Q: The target is the curli assembly protein CsgC from Salmonella arizonae: ALSNQITFITTQQGDIYTVIPQVILSEPCVCQVQILSVRNGTWGQSHTQQKQTLSLPANQPIELSRLSVNISSEDSVKIILTVSNGQSLHLSQQWPSSAR

The starting binder is an antibody Fv: VH: EVQLVESGGGLVQPGGSLRLSCAASGFTISDYDMNWVRQAPGKGLEWVGEISIGVPRNTTHYAESVKGRFTISRDDSKNSLYLQMNSLKTEDTAVYYCARSDLDSYSSDWDPRENTPWGQGTTVTVSS VL: DIVMTQTPLSLSVTPGQPASISCKSSQSSDDLLPWLGLNWVLQKPGQSPQRLIYEASRRYSGVPDRFSGSGSGTDFTLKISRVEAEDVGVYYCMQGIFPYTFGQGTKLEIK

Backbone model:
Amino acid sequence: ALSNQITFITTQQGDIYTVIPQVILSEPCVCQVQILSVRNGTWGQSHTQQKQTLSLPANQPIELSRLSVNISSEDSVKIILTVSNGQSLHLSQQWPSSAR
Amino acid sequence: EVQLVESGGGLVQPGGSLRLSCAASGFTISDYDMNWVRQAPGKGLEWVGEISIGVPRNTTHYAESVKGRFTISRDDSKNSLYLQMNSLKTEDTAVYYCARSDLDSYSSDWDPRENTPWGQGTTVTVSS
Amino acid sequence: DIVMTQTPLSLSVTPGQPASISCKSSQSSDDLLPWLGLNWVLQKPGQSPQRLIYEASRRYSGVPDRFSGSGSGTDFTLKISRVEAEDVGVYYCMQGIFPYTFGQGTKLEIK
């Protein structure tokens, strides 16, 4: 059985990043999935949030909503994904998760 | 074991400059968002700024009170974080701490987020 | 900037009794604070701050279960179910929406 994890598949064309989150759970879950995009620039910070309740099966990677992010040299972006059943299951991961 | 050690504090006159260092061990500093936080004598905590691993990497952000005067950088070869402080004012007098961001750590109820320590702090005194 | 207001600013507690500290934000967000960056830290006398709670209600590794956090919207609470001598210090809440801000602190003392 696979452990609970969040991963991100990333592709880039120029300034546009396409980010596909994947979730693998060891048990099935009717979970709230929340995606927060935080953009920082010289003008300040902005964020967008998506919330969705999903029925996620166990032991297989499930692709979540594709994100397209246009990142210029004047901005930086982080994406934070949370998967929670409101009780004992709570996963959280940032994109990019590490530079390596 | 994760450890952060600040250094470089001292006494400086208003208008002067000082460079603080934060040496990291037990983790690779370039994998995490890093922060500076300060505490004036007898006062509470105040966030100073961050250097981010977002895209693009090494983007920095600052509290309004220090913007334009302070610069955060890091040197991956030395696994160290720096705070360059210019045009210092008496209200910059504080203990300065560095801290690693926890938002980029995996966590769950069975596997709680790693509790990484702040540094011990380094004292900056700005007075004539 | 989001102002975080803590009450009380000072608290004196008999060992073994509960304690409760409130943190209120000046702006409501769509529950981002409990979820993203509402944190609680403790600064014991003469020490650096140490982390207690992240995401409003989740304990960092190694934090005793007598500490619990709750809240949403603008109202957040840190509770200690049974205060021990080692819990003495100043408790701060911190919010994670840029620019990051701390509450003014609540000093906990033992009677």

Where do they meet?

A: Mostly on the target's strands. With each chain numbered sequentially, the heavy chain (HC) covers a hydrophobic patch around target Y17, W95 and P96, and HC D33 forms a salt bridge with target K78. The light chain (LC) lies over target Q34, L36, Q45 and H90. All structures and binding effects here are computed estimates that only experiments could confirm.

Q: What does HC R57F/S105F with LC R58T do?

A: HC R57 has no stable contact, HC S105 grazes target S92, and LC R58 rests against and hydrogen-bonds to target H90. Predicted affinity falls. The mutant cannot be placed reliably, so weakened contact with target H90 is only a possible reason.

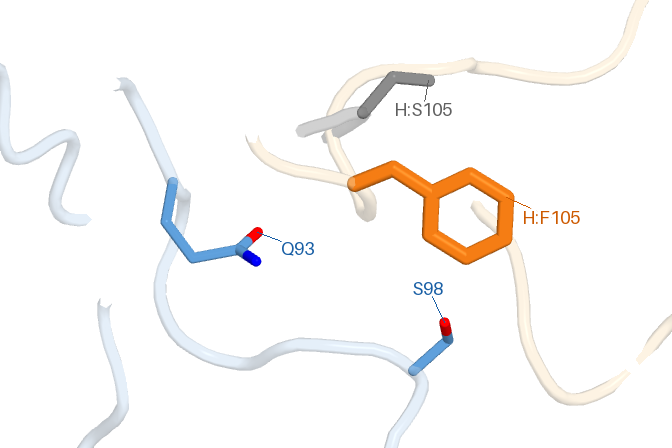
HC S105F near target Q93 and S98, with the old side chain gray, the new one orange and target residues blue. Each close-up shows one of several predicted models, with close polar atoms joined by dashes; the text goes by what most predictions agree on, which may be fewer bonds.

Q: And HC V55D/S108D with LC F98L?

A: HC V55, in CDR-H2, nestles against target Y17, I71, W95 and P96. HC S108 brushes target H90 and L91, and LC F98 contacts target Q45. The calculation disfavors this mutant, so the starting design stays. No dependable pose emerges, though burying a charge in that hydrophobic patch is plausibly costly.

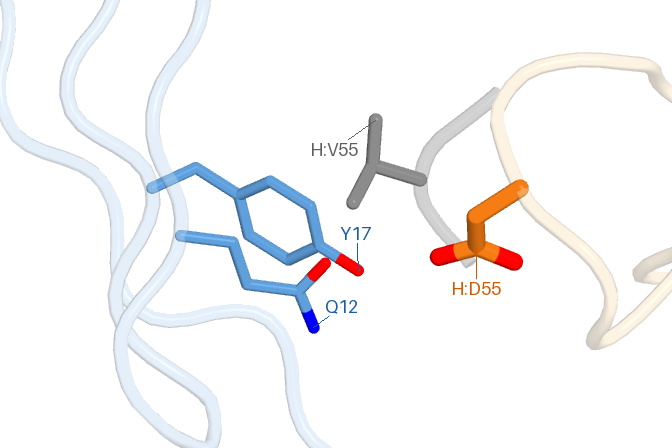
HC V55D with target Q12 and Y17, the old binder overlaid on the new pose.

Q: What about HC V55P/W110D with LC S29Y?

A: Besides filling that patch, HC V55 makes a backbone hydrogen bond to target V77. HC W110 lies on target S88 and L89, while LC S29 has no lasting contact. Predicted affinity rises, making this the best design so far.

HC P55 keeps target Y17, W95 and P96 but loses the hydrogen bond. HC D110 has no steady partner, and LC Y29 skims target Q45. Proline may stiffen the loop while remaining nonpolar, but no single mutation can take the credit.

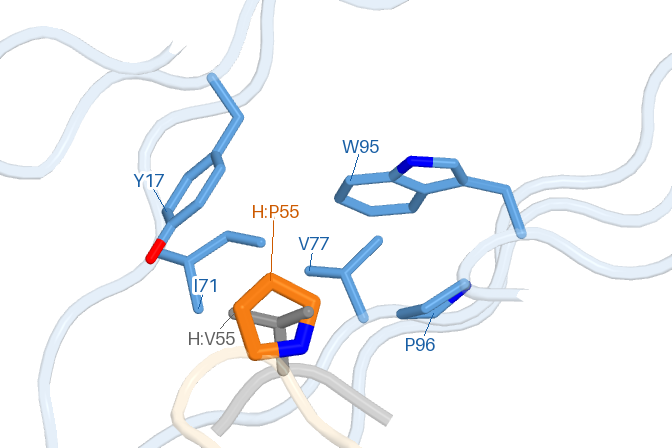
HC V55P with target Y17, I71, V77, W95 and P96.

Q: From there, how does HC D31S/D104E/Y106T fare?

A: HC D31 and D104 now lightly touch target S98, and HC Y106 leans on target Q5. Predicted affinity is essentially unchanged, and the mutations are dropped. HC S31 hydrogen-bonds to target R100, HC E104 does so to target Q94 and S98, and HC T106 meets target Q93. Losses elsewhere, including the bond from LC E55 to target H90, may offset these gains.

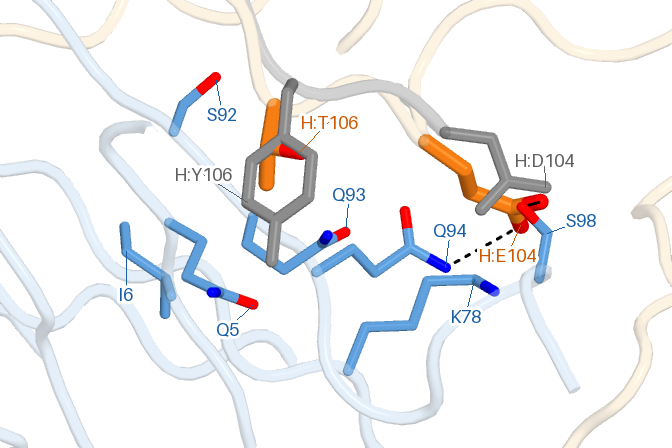
HC D104E/Y106T with target Q5, I6, K78, S92, Q93, Q94 and S98.

Q: Suppose HC Y106T comes with LC L32Y/F98T?

A: HC Y106 touches target Q5, and LC L32 sits against target Q34 and Q49. LC F98 meets target N40, with its backbone bonded to target Q45. This mutant is disfavored by the calculation. Its placement is uncertain, so contacts cannot explain why.

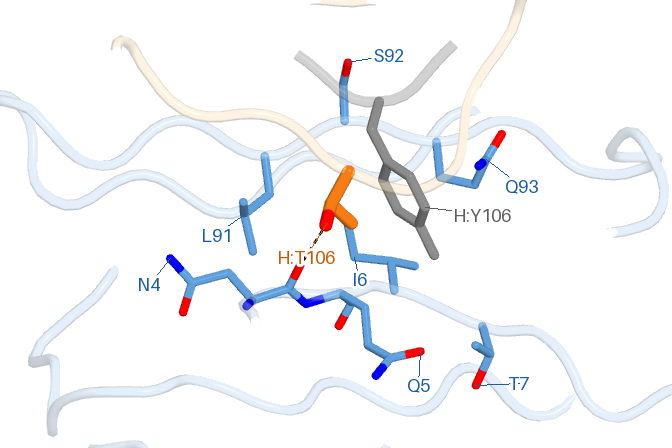
HC Y106T with target N4, Q5, I6, T7, L91, S92 and Q93.

Q: What happens with HC I53Y/P55W and LC F98Y?

A: HC I53 rests on target P96 and S97, HC P55 occupies the hydrophobic patch, and LC F98 contacts target N40 and Q45. Predicted affinity falls sharply. There is no trustworthy pose, but two bulky aromatics may overcrowd CDR-H2.

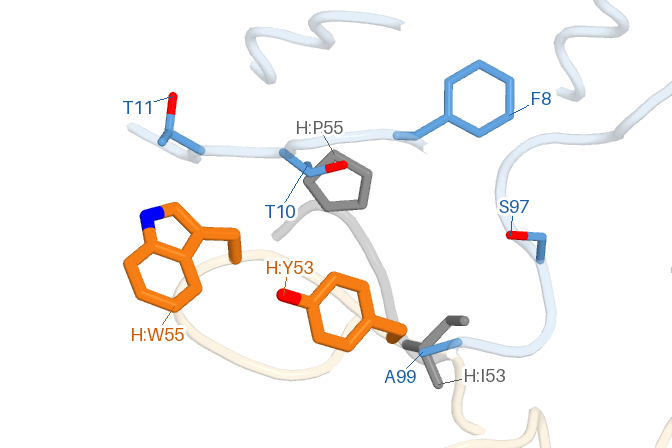
HC I53Y/P55W with target F8, T10, T11, S97 and A99, the old binder overlaid on the new pose.

Q: And HC D31S/P56R/Y106T?

A: HC D31 and P56 only graze target S98 and I71, respectively, and HC Y106 lies on target Q5. The calculation favors this mutant, which becomes the best design so far.

HC R56 forms a salt bridge with target D15, lies against target Y17, and hydrogen-bonds to both that tyrosine and the backbone of target I71. HC T106 meets target L91, while HC S31 stays peripheral. The other two mutations brought no gain alongside HC D104E, so the arginine's network is the likeliest reason.

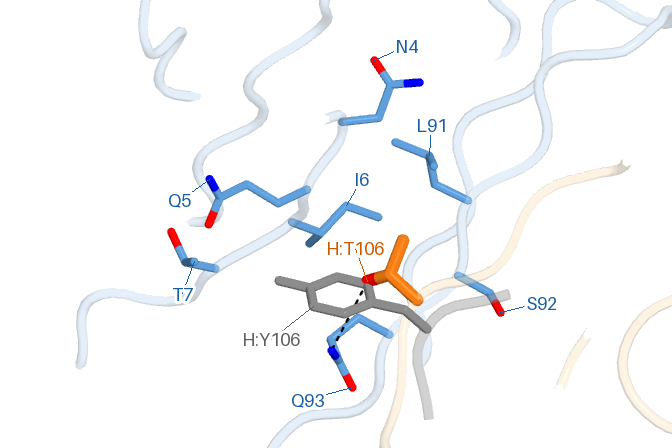
HC Y106T with target N4, Q5, I6, T7, L91, S92 and Q93.

Q: What does adding HC S107L with LC L33Y/R58Y do?

A: HC S107 brushes target H90 and L91, LC L33 touches target L36, and LC R58 bonds to target H90. Predicted affinity holds about level, so nothing is kept. HC L107 reaches target N4 and L91, and LC Y58 preserves the histidine contacts. LC Y33 gives up target L36, perhaps cancelling any benefit.

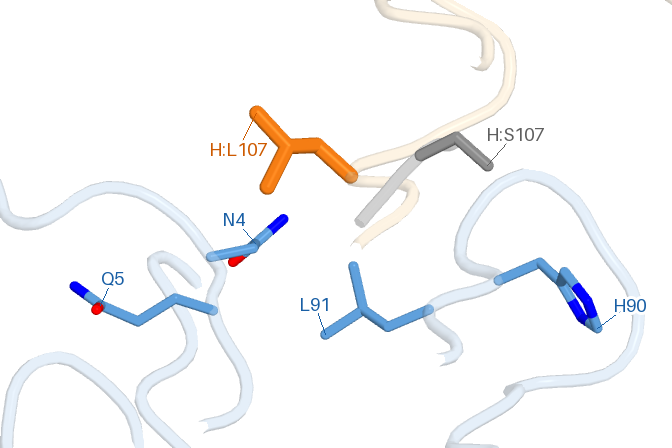
HC S107L with target N4, Q5, H90 and L91.

Q: How about HC S105I/S107E with LC L36T?

A: The two CDR-H3 serines skim the target strand from H90 to Q93, and LC L36 rests on target L36. Here predicted affinity falls. HC I105 makes only light contact, HC E107 gains a backbone bond to target L91, and LC T36 touches target L36 and I80. Threonine may suit this nonpolar surface less well, though the contacts give no clear explanation.

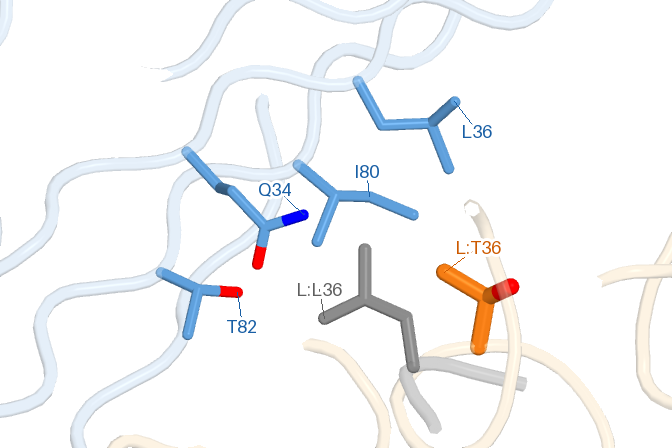
LC L36T with target Q34, L36, I80 and T82.

Q: And HC R56K/L103Y with LC F98L?

A: HC R56 engages target D15, Y17 and I71, HC L103 grazes target Q93 and Q94, and LC F98 contacts target Q45 and K78. The calculation shows no real preference, and the best design so far stands.

HC K56 retains only the salt bridge, HC Y103 settles against target I80, Q93 and Q94, and LC L98 keeps a backbone bond to target Q45. Better packing at HC 103 may balance the losses.

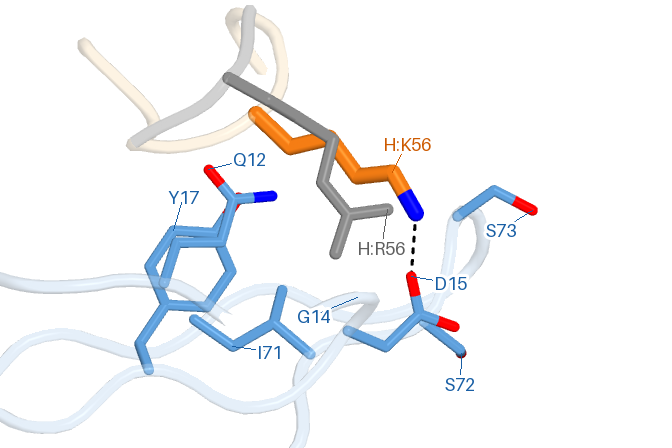
HC R56K with target Q12, G14, D15, Y17, I71, S72 and S73.

Q: What of HC L103D with LC R58T/I97R?

A: HC L103 lightly touches target Q93 and Q94, LC R58 bonds to target H90, and LC I97 brushes target Q45. The mutant is strongly disfavored by the calculation and has no reliable pose. A carboxylate near target I80 could be costly. LC R58T has also now appeared in two disfavored mutants, though never alone.

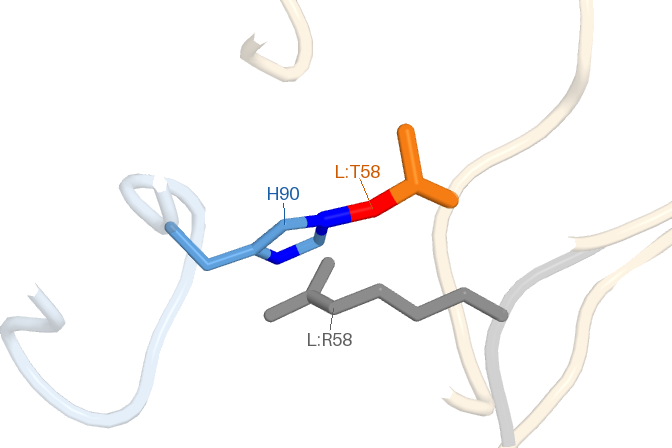
LC R58T with target H90.

Q: How does HC L103F with LC W35K/R58Y fare?

A: HC L103 again just reaches target Q93 and Q94. LC W35 lies on target Q34 and H90, and LC R58 bonds to that histidine. Predicted affinity rises, and all three mutations carry forward.

HC F103 fits against target I80, Q93 and Q94, LC K35 has no stable partner, and LC Y58 rests on target H90. Elsewhere, LC D30 gains a hydrogen bond to target H47. The phenyl ring probably fills space that leucine leaves open, much as tyrosine does, but its effect is not isolated.

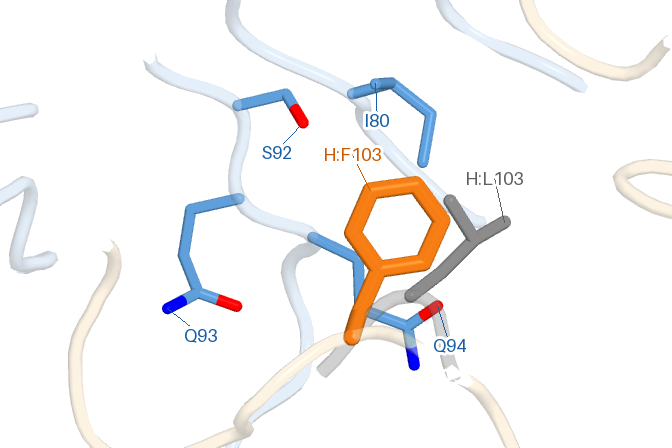
HC L103F with target I80, S92, Q93 and Q94.

Q: And HC R57L/D110T with LC F98N?

A: HC R57 now bonds to the backbone of target S73, HC D110 grazes target S88, and LC F98 sits on target V38. Predicted affinity hardly moves, so these are left out. Neither new HC residue has a steady contact, while LC N98 hydrogen-bonds to target N40 and, through its backbone, target Q45. The gains and losses seem to cancel.

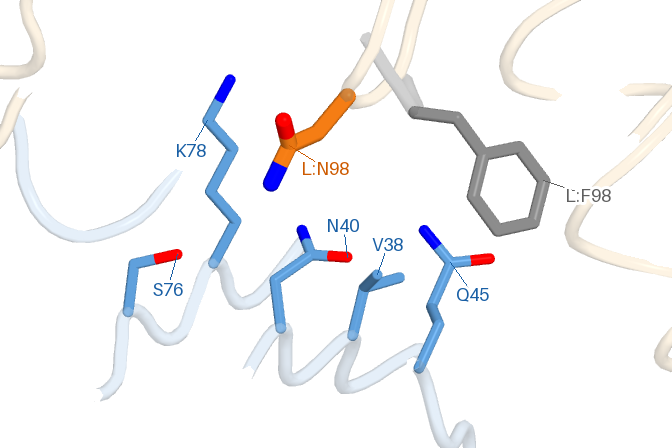
LC F98N with target V38, N40, Q45, S76 and K78.

Q: What about HC R57L/S105H/S107Y?

A: HC R57 bonds to target S73, HC S105 skims target Q93, and HC S107 has no persistent contact. This mutant is neither favored nor disfavored, and is not kept. HC L57 loses the bond, and the new rings only brush the target between H90 and Q93, apparently adding little.

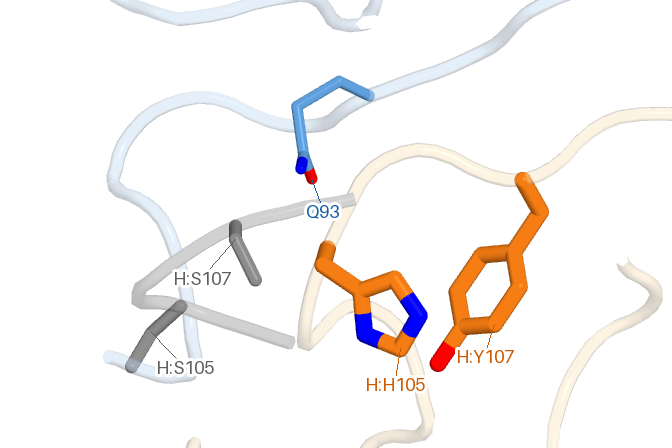
HC S105H/S107Y with target Q93, the old binder overlaid on the new pose.

Q: Which design is best overall?

A: The one carrying HC D31S/V55P/P56R/L103F/Y106T/W110D and LC S29Y/W35K/R58Y. Its predicted affinity is far above that of the starting design, with moderate confidence in the modelled interface.

Its sequence is: VH: EVQLVESGGGLVQPGGSLRLSCAASGFTISSYDMNWVRQAPGKGLEWVGEISIGPRRNTTHYAESVKGRFTISRDDSKNSLYLQMNSLKTEDTAVYYCARSDFDSTSSDDDPRENTPWGQGTTVTVSS VL: DIVMTQTPLSLSVTPGQPASISCKSSQSYDDLLPKLGLNWVLQKPGQSPQRLIYEASYRYSGVPDRFSGSGSGTDFTLKISRVEAEDVGVYYCMQGIFPYTFGQGTKLEIK

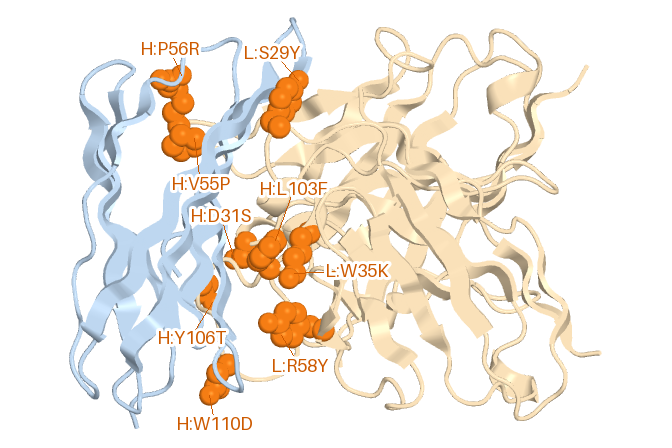
The whole final complex, with the target pale blue, the binder pale orange and side chains that differ from the start as orange spheres.

Q: What does this target want from a binder?

A: The predictions favor a compact nonpolar residue at HC 55 against target Y17, W95 and P96, beside an arginine at HC 56 reaching target D15, Y17 and I71. They also appear to favor an aromatic ring at HC 103 over target I80, Q93 and Q94.

The favored design keeps acidic HC D33 and E50 around target K78, and leucines at LC 32, 33 and 36 around target L36. Either arginine or tyrosine at LC 58 suits target H90, while extra bulk at HC 105 and 107 shows no predicted benefit.

The calculation disfavors mutants with aspartate at HC 55 or 103, large aromatics at HC 53 and 55, or threonine at LC 36 or 58. Each of these comes with other mutations, so the individual warnings remain inferences.